A nanobody against a DUF4286 protein from Prevotella

The target was a DUF4286 domain-containing protein from an unclassified Prevotella.

Target sequence: MILLNTSFHLDSVLRDEFLSWINDVYKPAISSSGNFSDFLFARILEEVGQGVDAYCFQCRSASESDAKDWRDNAGVKLMSSFARRFPERVVYFTTLMEIL

Starting nanobody, numbered sequentially along the chain: QVQLVESGGGLVQTGGSLRLSCAASGRTKFIQVIGWFRQAPGKEREFVSSIKLVRGNTFYANSVKGRFTISRDNAKNTVYLQMNSLKAEDTAVYYCAALLFSWLPHSDPENYKYWGQGTQVTVSS

Here is the predicted structure of the unmutated complex.
Amino acid sequence: MILLNTSFHLDSVLRDEFLSWINDVYKPAISSSGNFSDFLFARILEEVGQGVDAYCFQCRSASESDAKDWRDNAGVKLMSSFARRFPERVVYFTTLMEIL
Amino acid sequence: QVQLVESGGGLVQTGGSLRLSCAASGRTKFIQVIGWFRQAPGKEREFVSSIKLVRGNTFYANSVKGRFTISRDNAKNTVYLQMNSLKAEDTAVYYCAALLFSWLPHSDPENYKYWGQGTQVTVSS
Repeated sequence: MILLNTSFHLDSVLRDEFLSWINDVYKPAISSSGNFSDFLFARILEEVGQGVDAYCFQCRSASESDAKDWRDNAGVKLMSSFARRFPERVVYFTTLMEIL
Repeated sequence: QVQLVESGGGLVQTGGSLRLSCAASGRTKFIQVIGWFRQAPGKEREFVSSIKLVRGNTFYANSVKGRFTISRDNAKNTVYLQMNSLKAEDTAVYYCAALLFSWLPHSDPENYKYWGQGTQVTVSS
């Protein structure tokens, strides 16, 4: 079982735009692919920098290849599209993990 | 866009000291770690030291522990590497680099998104 985790660090003023994008764009898109389950979206409480908020969006996949395909294709297109709306104010990193 | 500029390199005798600076400019608010790497001629780039900018935790390669000290001045967006008791094997180009996610391994150069141009340190007998 693969855990797909995306970490987001963004300008704190973007919170509402980001929450809307997660709920209205990203989560619907990854859910409709049919390859992922057990969605979790959380704010990271650890301080990551002044004026910066941190979040993670997680889901599970039975297939490492499906997780890599999302990361490298539809997922990166969605992430970069959001980041372009707010130049230099959003960074993200996607980590693939095996659930033991 | 982040720009990193190293300074403070030079020629020094064995046993001497140098202080390197890494000045960061641009979108620095997302930087979580500044690391120092070095590359000697014909060798792979190797980890030297790193510092977490929010909490100040420091990390060192075994080869420099006790001789090098990393520190920060967040008000100036600058990280320092104090290099004491320098040896011939410390001769290299020293690079600073920025890591945006502090839980990634600090010793792996592939985890660093932004790199400086490097500063030469030469230790002679």

The structures were computed rather than measured, and every effect on binding is a prediction drawn from a model's assessment of the interface.

The first mutant carried R27→I in the binder's CDR1, where the arginine had rested against E88 in a target loop. It was predicted to bind more tightly than the starting design and became the baseline. Isoleucine kept the contact with E88, while binder K29 settled against target D11 and binder R55 lost a salt bridge to target E46. The arginine had made no salt bridge with E88, so a compact nonpolar side chain may have served better than a long charged one.

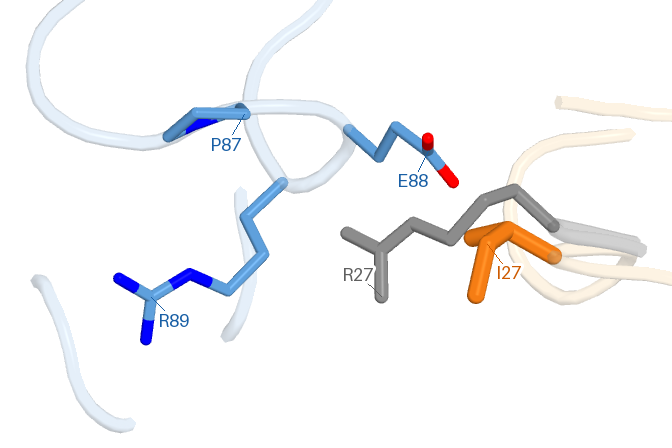
R27→I beside target P87, E88 and R89, with the old side chain in gray, the new one in orange and target residues in blue. The close-ups each come from a single predicted structure, whose polar contacts are dashed; some don't hold up in repeat predictions, and the text doesn't count them.

Next came F30→K + L104→F. In CDR1, F30 had lain against target H9, L10, V52, R89 and V91, and in CDR3, L104 had touched target F93. The calculation strongly disfavored the pair and could not place the binder reliably. A lysine would plausibly be costly in the largely nonpolar site around position 30, but the ring at 104 could also have been responsible.

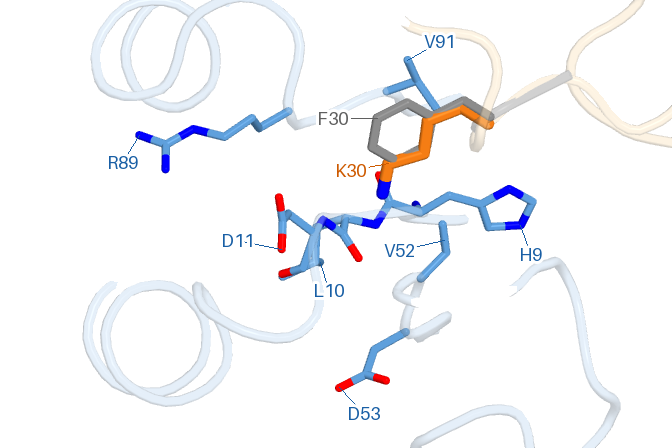
F30→K laid onto the earlier design's pose, near target H9, L10, V52, R89 and V91.

F30→L + L100→Y altered the same CDR1 phenylalanine along with a CDR3 leucine that had touched target V91. The modelled interface improved, and both mutations entered the baseline. L30 gave up H9 and reached V90 while keeping its other target neighbors, and Y100 stayed against V91. Binder I27 also reached target R89, and the R55 salt bridge returned. Leucine may have fitted its site more closely, or tyrosine may have covered more surface, but their contributions could not be separated.

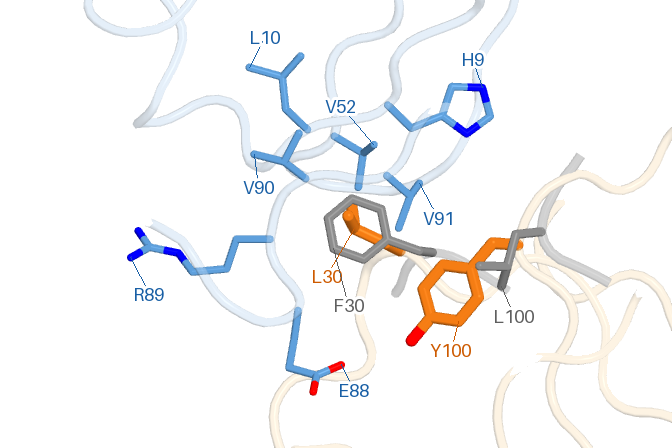
F30→L + L100→Y among target H9, L10, V52, E88, R89, V90 and V91.

L104→Y replaced the binder leucine that lay on F93, a strand residue of the target. Predicted binding was sharply reduced. The tyrosine still touched F93, so the contacts did not explain the result. A broad, rigid ring may have been hard to accommodate in this part of CDR3.

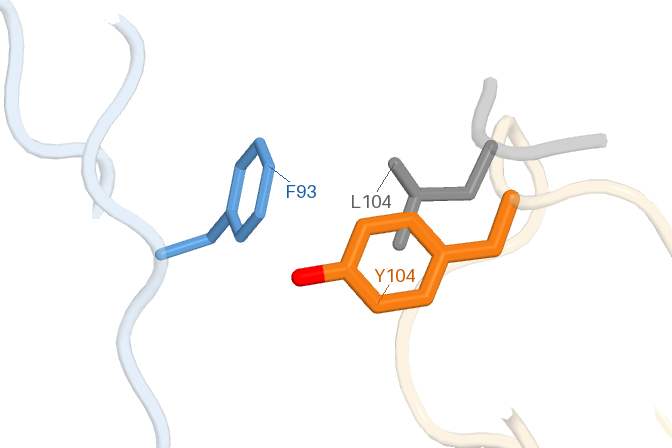
L104→Y next to target F93.

Y114→R changed a CDR3 tyrosine that had leaned on target E88 and hydrogen-bonded to it. This mutant was more likely to bind, by the model, and became the baseline. The arginine formed a salt bridge with E88, and binder Y100 gained a hydrogen bond to the same glutamate. Binder V54 lost contact with target V48, and R55 again let go of E46. Pairing the acid with a positive charge was the likely source of the gain.

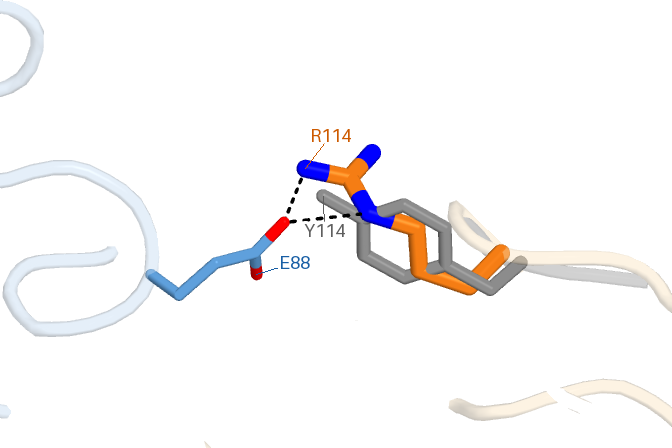
Y114→R next to target E88.

F101→L acted on the CDR3 ring that spanned target S7, H9, V91, Y92 and F93. The modelled interface deteriorated badly. Leucine reached only V91 and F93, binder L104 came away from F93, and the backbone hydrogen bonds from binder V2 to E88 and from binder Y100 to H9 disappeared. Nonpolar character alone was apparently not enough, and the ring seemed to hold the surrounding interface in place.

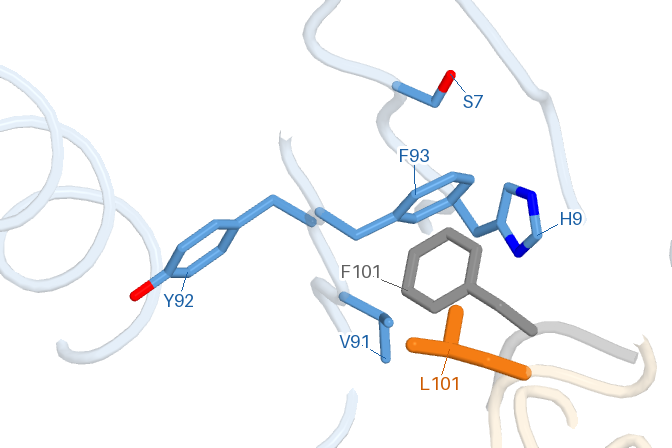
F101→L facing target S7, H9, V91, Y92 and F93.

L104→R + N111→S combined two CDR3 mutations, at the leucine touching target F93 and at an asparagine with no lasting target contact. Predicted binding was essentially unchanged, and the baseline stood. Arginine remained against F93, serine stayed clear of the target, and binder Q1 lost its contact with target E88. The flexible hydrocarbon stem of arginine could perhaps stand in for leucine where a tyrosine ring could not.

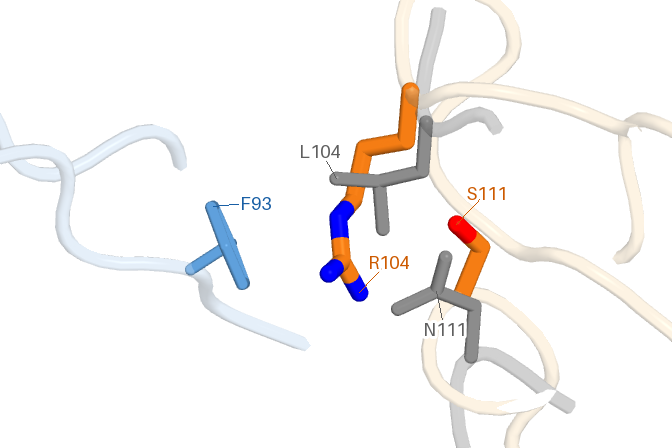
L104→R + N111→S, shown with target F93.

Q32→W replaced a CDR1 glutamine that had hydrogen-bonded to the backbone of V48 in a target loop. The mutant was predicted to bind much more weakly. Tryptophan touched target H9 and V52 instead, binder R55 paired with target E47, and Y100 lost its hydrogen bond to E88. The new contacts evidently did not make up for the lost backbone bond, the added bulk, or both.

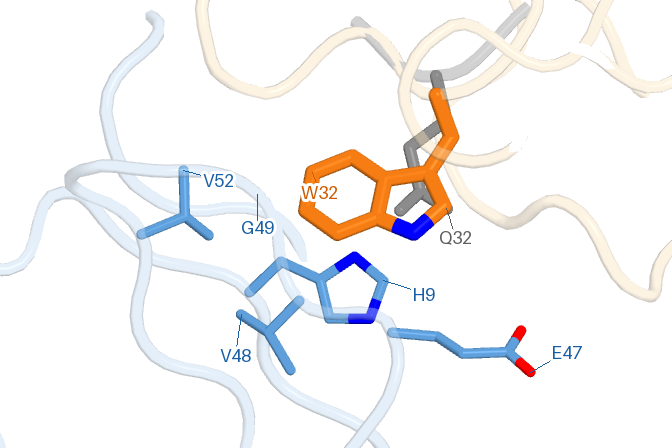
Q32→W near target H9, E47, V48, G49 and V52.

L104→R was then made alone, again at the contact with target F93. The calculation rated it about level with the baseline. Arginine kept that contact, although binder Y100 no longer hydrogen-bonded to target E88. This supported the idea that position 104 could accept a charge carried on a flexible chain.

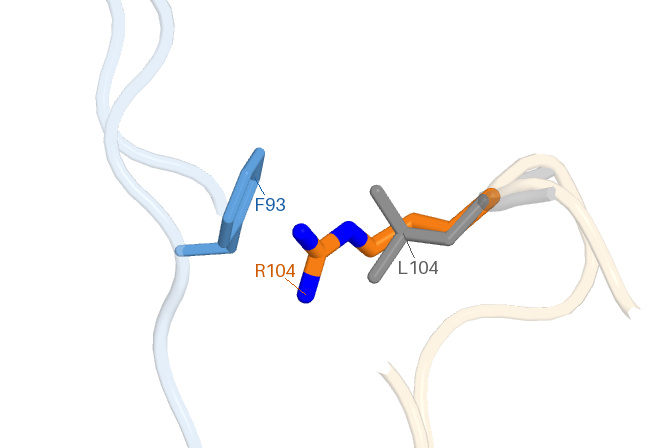
L104→R next to target F93.

N111→S was also made singly, at the CDR3 asparagine that lay away from the target. Predicted binding hardly moved. Serine likewise found no partner, as suited a position outside the interface. Binder Q1 lost its contact with target E88 and Y100 its hydrogen bond there, which suggested that neither interaction counted for much.

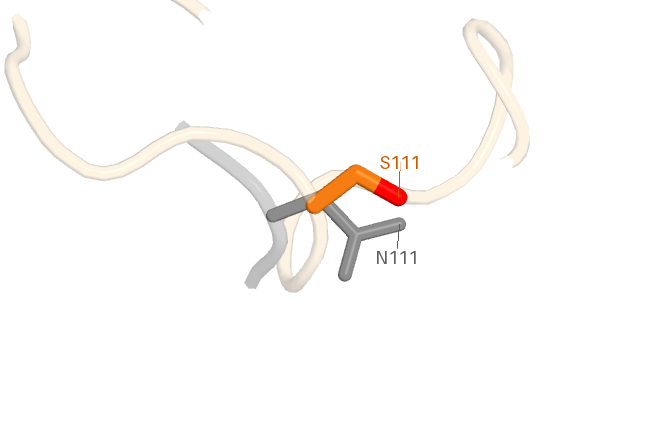
N111→S, with no target residue close enough to be drawn.

K52→E reversed the charge of a binder lysine in CDR2 that had no persistent contact with the target. The mutant was about as likely to bind as the baseline, by the model. Glutamate made no contact either, and the position was probably too far from the target for its charge to matter.

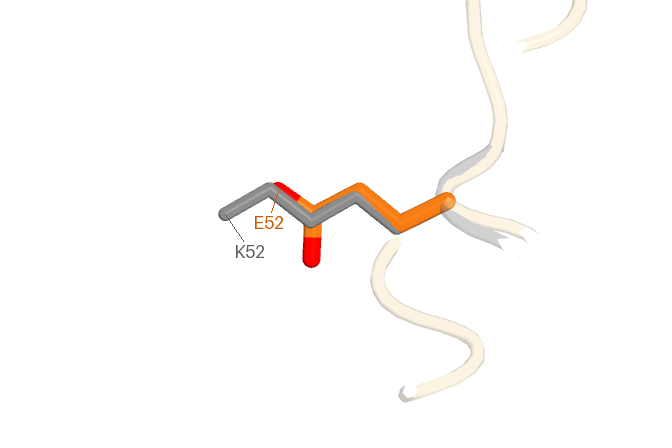
K52→E, with no target residue near enough to appear.

R114→K exchanged the binder arginine that formed a salt bridge with target E88. The modelled interface was neither better nor worse to any clear degree. Lysine preserved the salt bridge, while the hydrogen bond from Y100 to E88 lapsed. The positive charge seemed to matter more than the group that carried it.

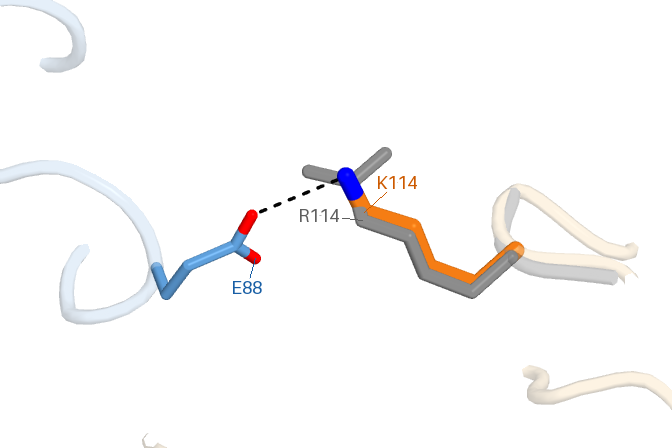
R114→K next to target E88.

F101→L + R114→K changed both the binder ring covering target S7, H9 and V91 to F93 and the arginine paired with E88. Predicted binding fell steeply. K114 kept the salt bridge, but L101 again reached only V91 and F93, the backbone hydrogen bonds of binder V2 and Y100 were lost, and Q1 left E88. Since R114→K alone had been neutral and F101→L alone very damaging, the missing ring was the likely cause.

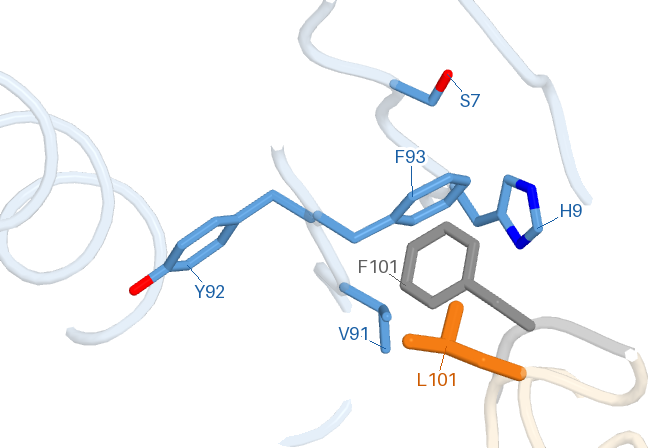
F101→L from the double mutant, facing target S7, H9, V91, Y92 and F93.

R55→K + L104→R involved a CDR2 arginine, which had no stable target contact in this baseline, and the leucine on target F93. The calculation showed no real preference between mutant and baseline. K55 formed a salt bridge with target E46, R104 stayed on F93, and Y100 lost its hydrogen bond to E88. The bridge to E46 had come and gone in earlier mutants without tracking the outcome, so it was probably peripheral.

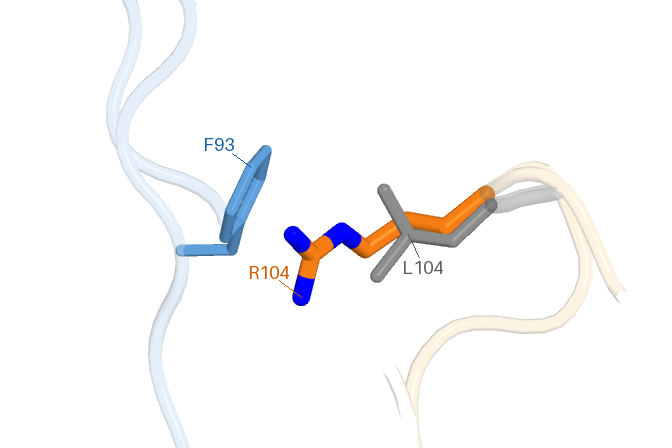
L104→R from the double mutant, next to target F93.

F101→N put a small amide in place of the binder ring that lay across target S7, H9, V91, Y92 and F93. By the model, this mutant was far less likely to bind. Asparagine touched only F93, binder W103 lost that same partner, and Y100 lost its hydrogen bonds to both H9 and E88. Binder V54 gained a contact with target E47. The short polar side chain was presumably unable to cover the strand surface or support its neighbors.

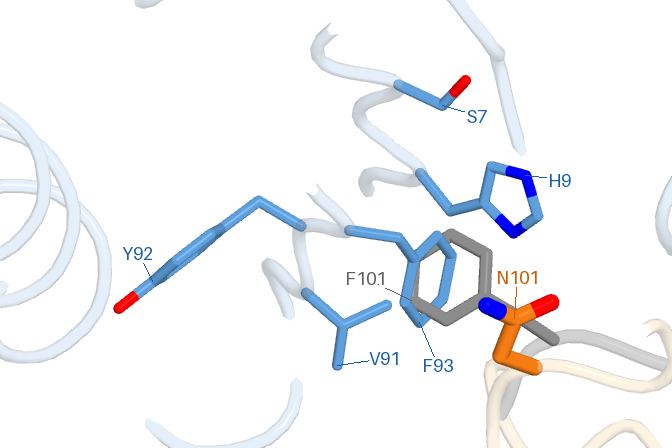
F101→N facing target S7, H9, V91, Y92 and F93.

L30→F + R114→M restored the original CDR1 ring where leucine had touched target L10, V52, R89, V90 and V91, and replaced the arginine paired with E88. The pair was heavily disfavored by the calculation. F30 regained H9 but missed V90 and V91, and M114 had no lasting contact with the target. Binder V2 lost its hold on E88 and I27 its contact with R89, although V54 returned to V48. The binder's grip on the target loop at E88 and R89 seemed to have loosened, and either mutation could have contributed.

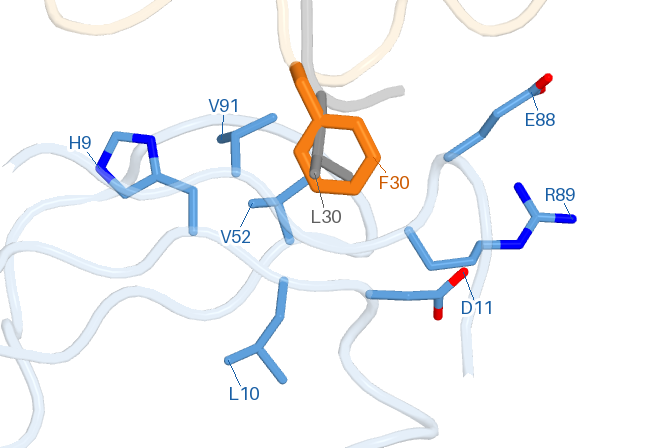
L30→F from the double mutant, near target H9, L10, V52, R89 and V91.

F101→E introduced an acid in place of the binder ring on target S7, H9, V91, Y92 and F93. The mutant was predicted to bind far more weakly, and the model found no dependable arrangement for the complex. Beyond the loss of the ring, a charge against this largely nonpolar patch probably carried a cost in shedding water.

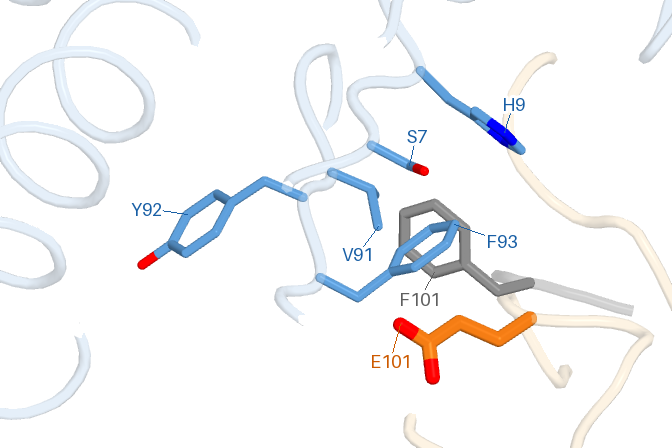
F101→E shown with target S7, H9, V91, Y92 and F93.

The best design overall carried R27→I + F30→L + L100→Y + Y114→R. It was predicted to bind much more tightly than the starting nanobody, and its interface was modelled with confidence.

Final sequence: QVQLVESGGGLVQTGGSLRLSCAASGITKLIQVIGWFRQAPGKEREFVSSIKLVRGNTFYANSVKGRFTISRDNAKNTVYLQMNSLKAEDTAVYYCAALYFSWLPHSDPENYKRWGQGTQVTVSS

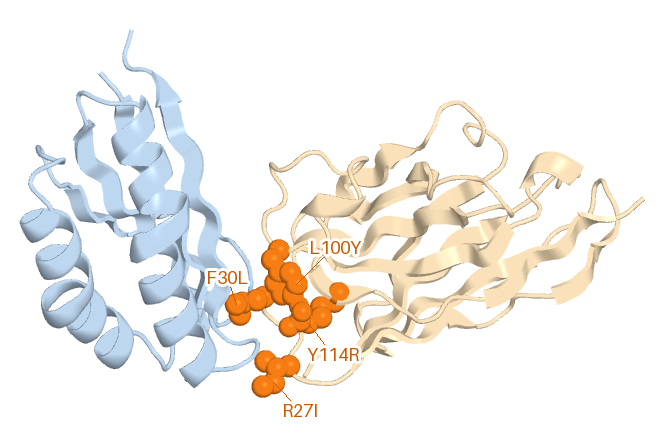
The whole final complex, with the target in pale blue, the binder in pale orange and the side chains that differ from the start as orange spheres.

On the target's strands, the predictions favored phenylalanine at binder position 101, spread across S7, H9 and V91 to F93, where leucine, asparagine and glutamate all fared much worse. Beside it, W103 and position 104 lay on target F93, and 104 accepted leucine or arginine but not tyrosine. Leucine at 30, among target L10, V52 and R89 to V91, was favored jointly with tyrosine at 100, which lay on V91 and made a backbone hydrogen bond to H9.

At the target loop bearing E88, the predictions favored a positive charge at binder position 114, either arginine or lysine, and isoleucine over arginine at 27. They also favored keeping binder Q32, with its hydrogen bond to the backbone of target V48, over a bulky tryptophan. The salt bridge from binder K29 to target D11 was retained but never tested, and the mutations tried at binder positions 52, 55 and 111 made little predicted difference.